User: A phenylalanine is the only aromatic residue in a glutamate-rich site on my target, a DUF6894 family protein from Devosia. The binder is a nanobody, numbered sequentially along its chain.

Target: MSVFYFDVVQNGDLEIDHVGIECRNIEHAQAEAQRAAMEMAMELGASELVLKIVVADQNYRQVLWLTIMIASGEIQPLAETRH

Starting nanobody: QVQLQESGGGLVQAGGSLTLSCAVSGLNIFLFAMGWFRQAPGKEREFVAAIFRSDGSTYYTDSVKGRFTISRDNAKNTVFLQMNSLKPEDTAVYYCAAARTTNIDGLYPPEDYNYWGQGTQVTVSS

How does it sit there?

Expert: Every structure and binding outcome here is a prediction, with no measurement behind it. CDR1 lies across the target's Phe6, Val8, Asp17, Ile21 and Ala36, while CDR2 and CDR3 meet a helical stretch from Glu32 to Leu44. Each step is compared with the working design, the best so far. Replacements are always in the nanobody.

User: Gly26 in CDR1 grazes the target's Val19, Gly20, Ile21 and Glu22. Is Gly26→Thr predicted to bind better, worse or the same?

Expert: Much worse, and the model cannot place the nanobody with confidence. Glycine may allow a close approach or a backbone bend that branched threonine does not.

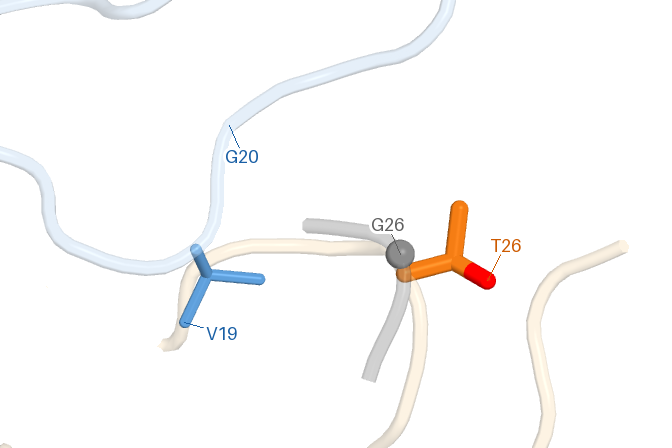
Gly26→Thr near Val19 and Gly20, with the old side chain gray, the new one orange and target residues blue. Throughout, dashed lines are the polar contacts of just the one model drawn; the text goes by what most predictions agree on, which may be fewer bonds.

User: Phe52 in CDR2 rests against the target's Glu43. Evaluate Phe52→Ser: better binder, worse binder or equivalent?

Expert: A better binder, as predicted, so it becomes the working design. Serine still touches Glu43, although the nanobody's Thr102 loses its hydrogen bond to that residue. A small polar side chain probably suits a charged neighbor better than a bulky, greasy ring.

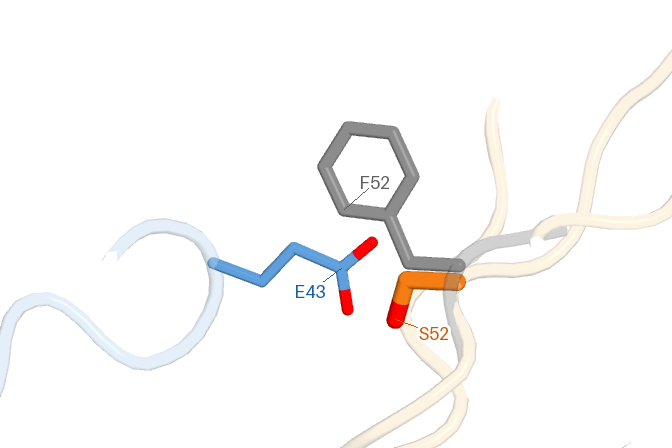
Phe52→Ser beside the target's Glu43.

User: Phe32 in CDR1 lies against the target's Ile21. With Phe32→Tyr, would you expect a stronger or weaker binder?

Expert: Weaker, by the prediction. Tyrosine only brushes the target's Ile21, Glu32 and Arg35. The added hydroxyl seems to disturb the hydrophobic fit, and Thr102 regaining its hydrogen bond to Glu43 does not compensate.

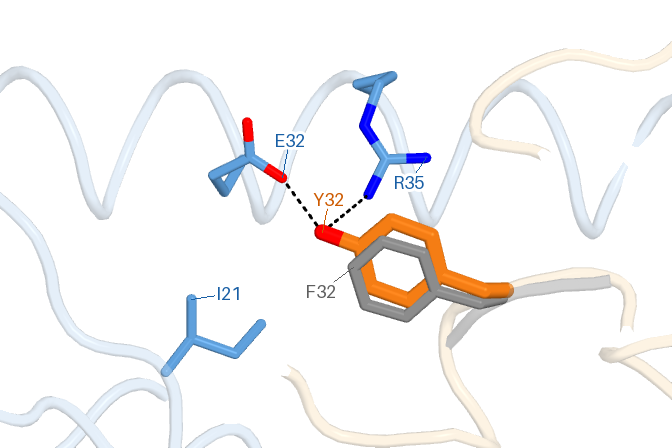
Phe32→Tyr with the target's Ile21, Glu32 and Arg35.

User: Arg53 in CDR2 lies along the target's Glu39, Met40 and Glu43, near the like-charged Arg35. It forms salt bridges with both glutamates and a backbone hydrogen bond to Glu43. Does the model favor Arg53→Asn?

Expert: No, predicted binding is far worse, with no reliable placement. Asparagine is short and neutral, so it likely gives up both the charge pairing and the long contact along the helix.

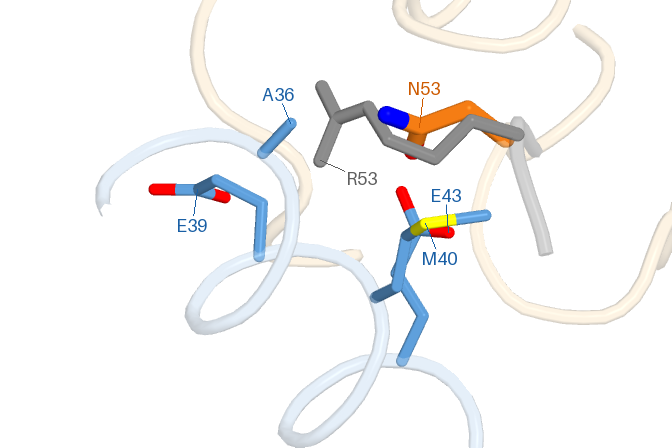
Arg53→Asn laid onto the earlier design's pose, near Ala36, Glu39, Met40 and Glu43.

User: Leu31 in CDR1 nestles against the target's Phe6 and Ala36. Sort Leu31→Val by prediction: stronger, weaker or no change.

Expert: A much weaker binder in the model, without a dependable pose. Valine is hydrophobic too, but it is shorter and branches nearer the backbone, so it may not span the gap between strand and helix.

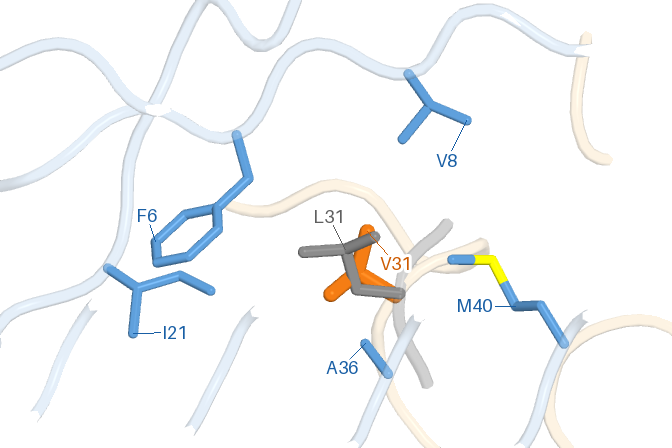
Leu31→Val among the target's Phe6, Val8, Ile21, Ala36 and Met40.

User: Ser54 in CDR2 touches the target's Met40 and Leu44 and hydrogen-bonds to Glu43 through both side chain and backbone. Is Ser54→Asn expected to bind worse than the working design?

Expert: Yes, it is predicted to be worse. Asparagine leaves those partners to touch and hydrogen-bond with the target's Gln10. Serine's compact hydroxyl apparently fits the helix better.

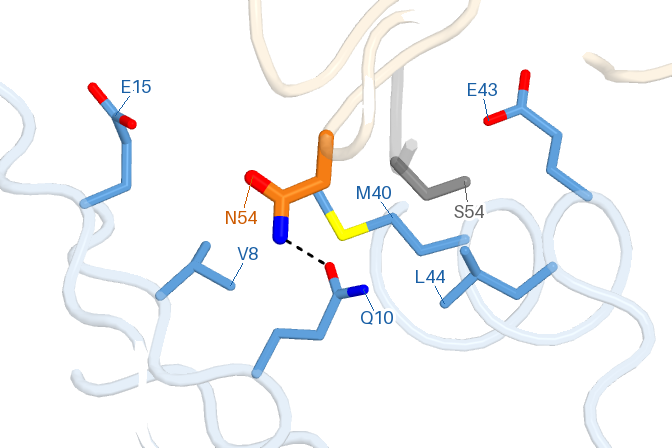
Ser54→Asn with the target's Gln10, Met40, Glu43 and Leu44.

User: Phe30 in CDR1 covers the target's Val8, Glu15, Ile16 and Asp17. Is Phe30→Pro modelled as better, worse or the same?

Expert: Far worse, and no convincing complex emerges. Proline offers little reach across that surface and restricts the backbone, which could distort the loop.

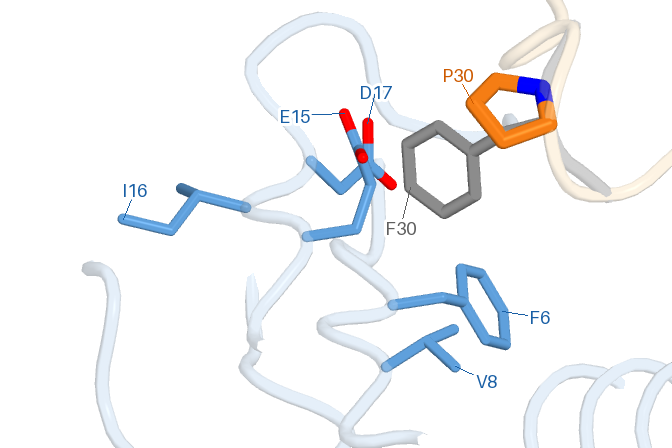
Phe30→Pro laid onto the earlier design's pose, near Val8, Glu15, Ile16 and Asp17.

User: Back to Leu31, which sits against the target's Phe6 and Ala36. How do you rate Leu31→Ser: better, worse or equivalent?

Expert: A far worse binder, the model suggests, with its position left uncertain. Small, polar serine would probably leave this hydrophobic pocket unfilled.

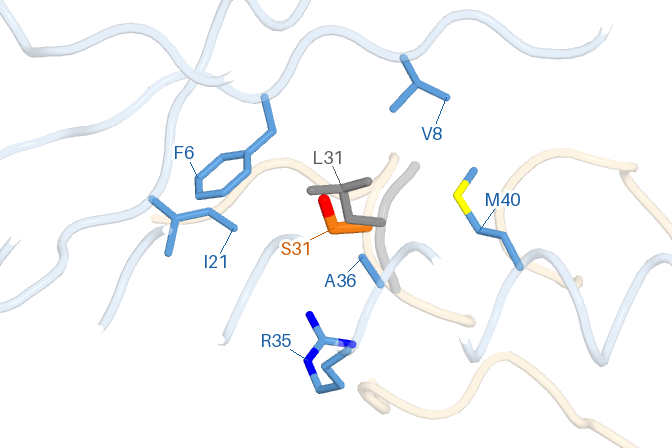
Leu31→Ser laid onto the earlier design's pose, near Phe6, Ala36 and Met40.

User: Phe30 still contacts the target's Val8, Glu15, Ile16 and Asp17. Would Phe30→Arg give a stronger or weaker predicted binder?

Expert: Stronger, so the working design now carries Phe52→Ser/Phe30→Arg. Arginine keeps contact with Val8 and Glu15, forms a salt bridge with Glu15 and hydrogen-bonds to Gln10. Nearby, the nanobody's Ser54 gains a backbone hydrogen bond to Gln10 and closer contact with Glu43, while its Asn74 trades packing on Glu15 for a hydrogen bond. Arginine likely suits this mixed surface because its hydrocarbon stem can cover valine while its charged tip reaches polar partners.

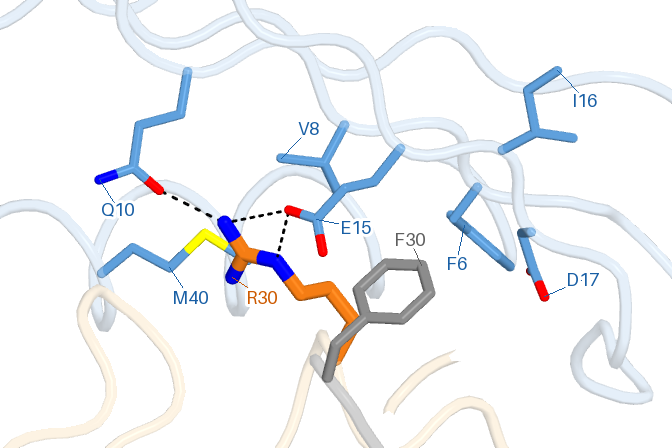
Phe30→Arg with the target's Val8, Gln10, Glu15 and Asp17.

User: With Arg30 in place, Leu31 still meets the target's Phe6 and Ala36. Does the model favor Leu31→Ser in this setting?

Expert: No, predicted binding is again far worse, and the nanobody finds no settled position. The new polar contacts next door apparently cannot stand in for leucine's hydrophobic fit.

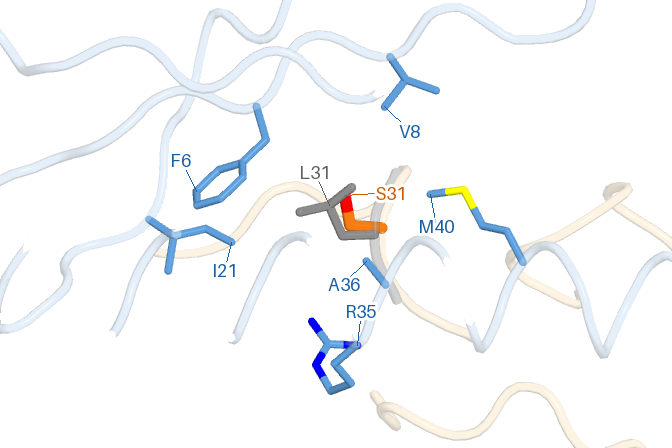
Leu31→Ser laid onto the earlier design's pose, near Phe6, Val8, Ile21 and Ala36.

User: Ala33 in CDR1 only skims the target's Glu43. Where does Ala33→Asn fall: stronger, weaker or no change?

Expert: Much weaker, as computed. Asparagine gains a hydrogen bond to Glu43, but the nanobody's Arg53 loses its packing and backbone hydrogen bond there and moves away from the target's Arg35. The larger side chain may crowd out a more valuable neighbor.

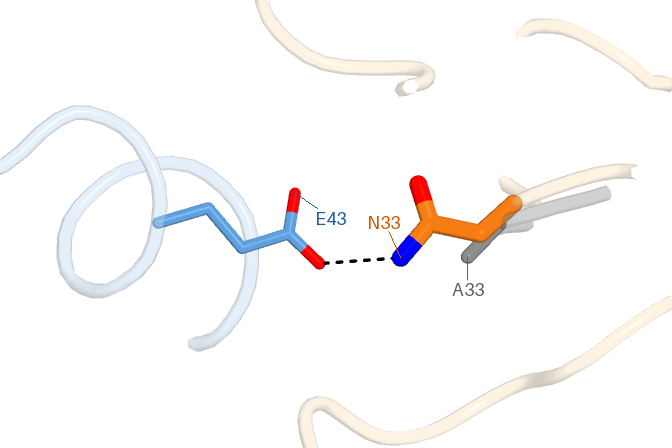
Ala33→Asn beside the target's Glu43.

User: Consider Leu31→Tyr, at the leucine touching the target's Phe6 and Ala36. Is it predicted to bind worse than the working design?

Expert: Yes, far worse. Tyrosine contacts Phe6, Val8, Ile21, Ala36 and Met40, hydrogen-bonds to Phe6's backbone and makes a backbone hydrogen bond with Arg35. However, the nanobody's Arg30 loses Val8, and its Asn28 shifts its packing from Asp17 to Val19. The ring may fit only by displacing the loop, so wider contact need not mean a better fit.

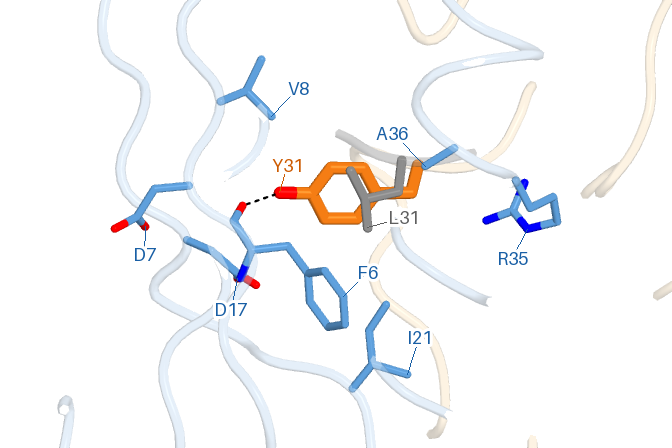
Leu31→Tyr among the target's Phe6, Val8, Ile21, Arg35 and Ala36.

User: Ser52 now makes only glancing contact with the target's Glu43. Is Ser52→Pro expected to be better, worse or the same?

Expert: Much worse in the prediction, which yields no trustworthy pose. So light a contact does not explain the drop. Proline may bend CDR2 and misplace the neighboring Arg53 and Ser54.

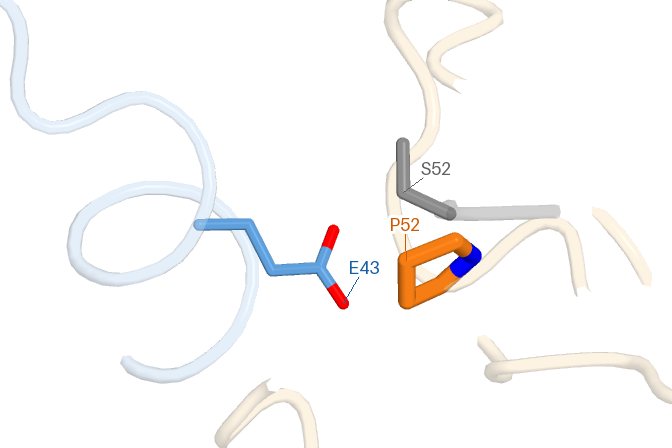
Ser52→Pro laid onto the earlier design's pose, beside Glu43.

User: Arg53 still lies along the target's Glu39, Met40 and Glu43 near Arg35, with a salt bridge and backbone hydrogen bond to Glu43. Evaluate Arg53→Trp: better, worse or equivalent?

Expert: A far worse predicted binder. Tryptophan keeps the packing and the backbone bond, and the nanobody's Phe32 gains contact with Arg35, but the salt bridge is gone. Bulk seems a poor substitute for positive charge beside these glutamates.

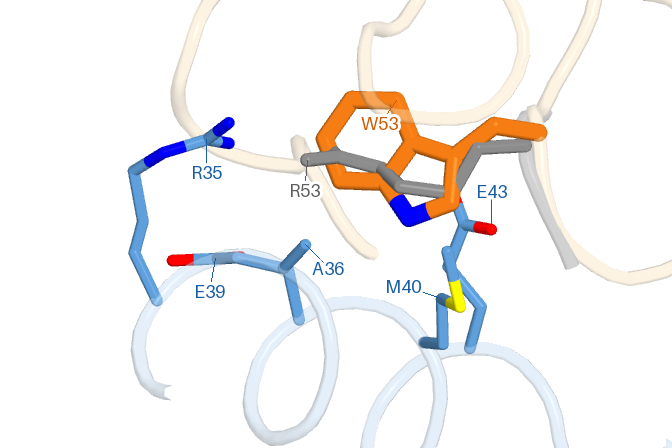
Arg53→Trp with the target's Arg35, Glu39, Met40 and Glu43.

User: Return to Ala33 and its faint contact with the target's Glu43. Would you expect Ala33→Glu to be stronger or weaker?

Expert: Far weaker, and the model offers no firm arrangement for the pair. Like asparagine, glutamate may be too large here, and it also brings negative charge toward Glu43.

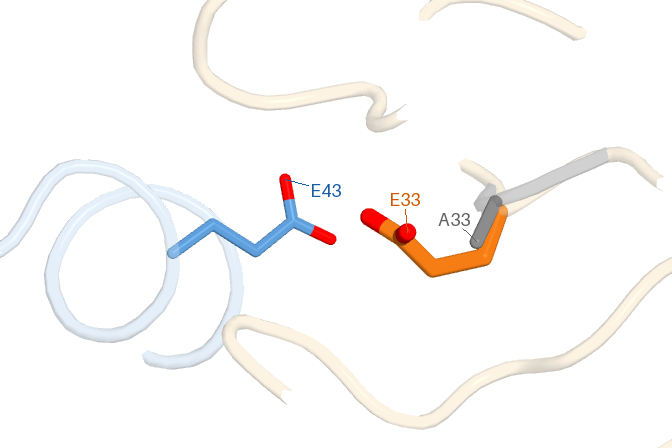
Ala33→Glu laid onto the earlier design's pose, beside Glu43.

User: Arg53 pairs with the target's Glu43 and also touches Glu39 and Met40. Is binding predicted to improve with Arg53→Ile?

Expert: No, it is worse, though the computed loss is milder than with tryptophan. Isoleucine touches Ala36, Glu39 and Met40 and keeps the backbone bond to Glu43, but has no salt bridge. The nanobody's Phe32 gains contact with Arg35, its Asp55 nears the like-charged Glu43, its Asn28 loses packing on Asp17, and its Ser54 loses the bond to Gln10. A compact hydrophobic group perhaps replaces arginine's stem, but not its charge.

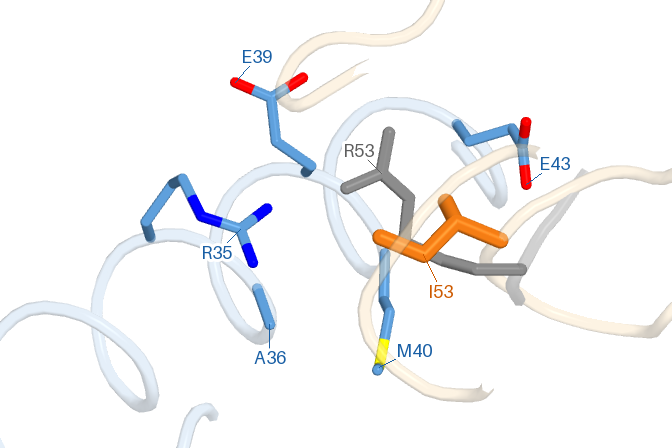
Arg53→Ile with the target's Ala36, Glu39, Met40 and Glu43.

User: Take Leu31→Phe, where leucine meets the target's Phe6 and Ala36. Which bin: stronger, weaker or no change?

Expert: Much weaker by prediction, with no well-defined pose. Since smaller and larger side chains both fare badly, this pocket probably selects for leucine's shape as well as its hydrophobicity.

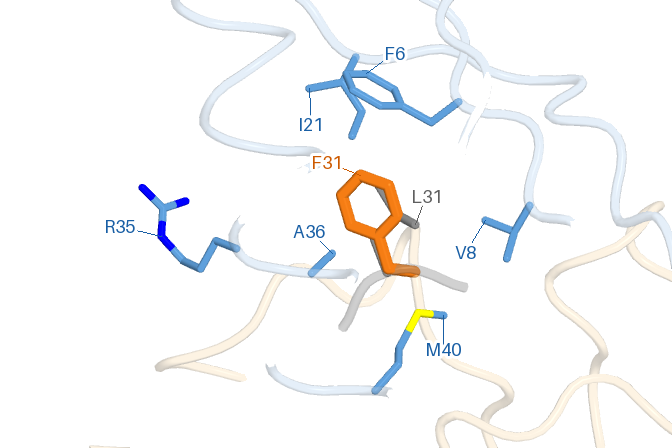
Leu31→Phe among the target's Phe6, Val8, Ile21, Ala36 and Met40.

User: Arg30 touches the target's Val8, pairs with Glu15 and hydrogen-bonds to Gln10. Is Arg30→His modelled as worse than the working design?

Expert: Yes, far worse, and its placement is unresolved. Histidine is shorter and mostly neutral, so it likely loses the salt bridge while covering Val8 less well than the original phenylalanine.

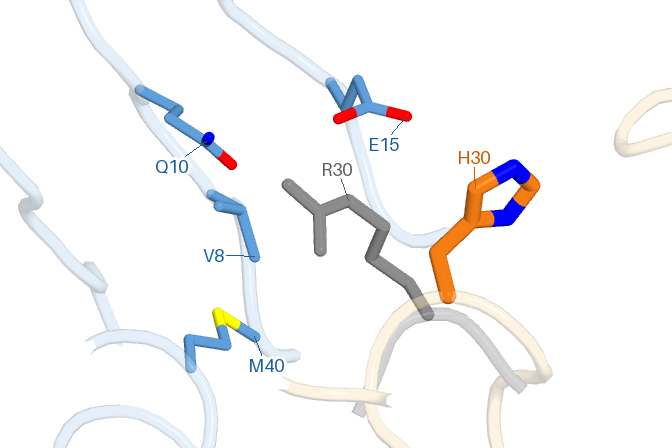
Arg30→His laid onto the earlier design's pose, near Val8, Gln10 and Glu15.

User: Which design comes out best overall?

Expert: The one carrying Phe30→Arg/Phe52→Ser. It is predicted to bind far better than the start, with moderate confidence in the modelled interface.

Final nanobody: QVQLQESGGGLVQAGGSLTLSCAVSGLNIRLFAMGWFRQAPGKEREFVAAISRSDGSTYYTDSVKGRFTISRDNAKNTVFLQMNSLKPEDTAVYYCAAARTTNIDGLYPPEDYNYWGQGTQVTVSS

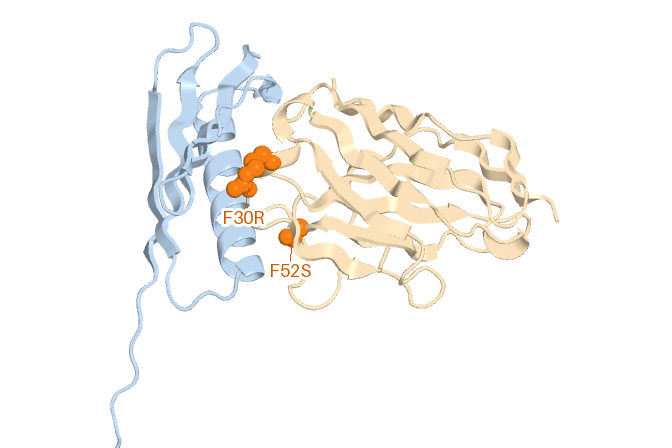
The whole final complex, with the target pale blue, the nanobody pale orange and the side chains that differ from the start as orange spheres.

User: What does this target want from a binder?

Expert: The predictions favor a closely fitted hydrophobic center flanked by positive charges. The nanobody's Leu31 meets the target's Phe6 and Ala36, and its Phe32 rests on Ile21. On either side, Arg30 reaches the target's Glu15 and Gln10, and Arg53 pairs with Glu43. Small residues are preferred at nanobody positions 26, 33, 52 and 54: glycine, alanine, serine and serine, respectively.

Further modelled contacts join the nanobody's Asn28 to Asp17, Arg100 to Glu32 and Thr102 to Glu39, though no step tests them directly.

The predictions argue against resizing Leu31, adding a hydroxyl to Phe32, swapping the arginines at 30 and 53 for neutral residues, putting proline at 30 or 52, and crowding the target's Glu43 with bulk or negative charge.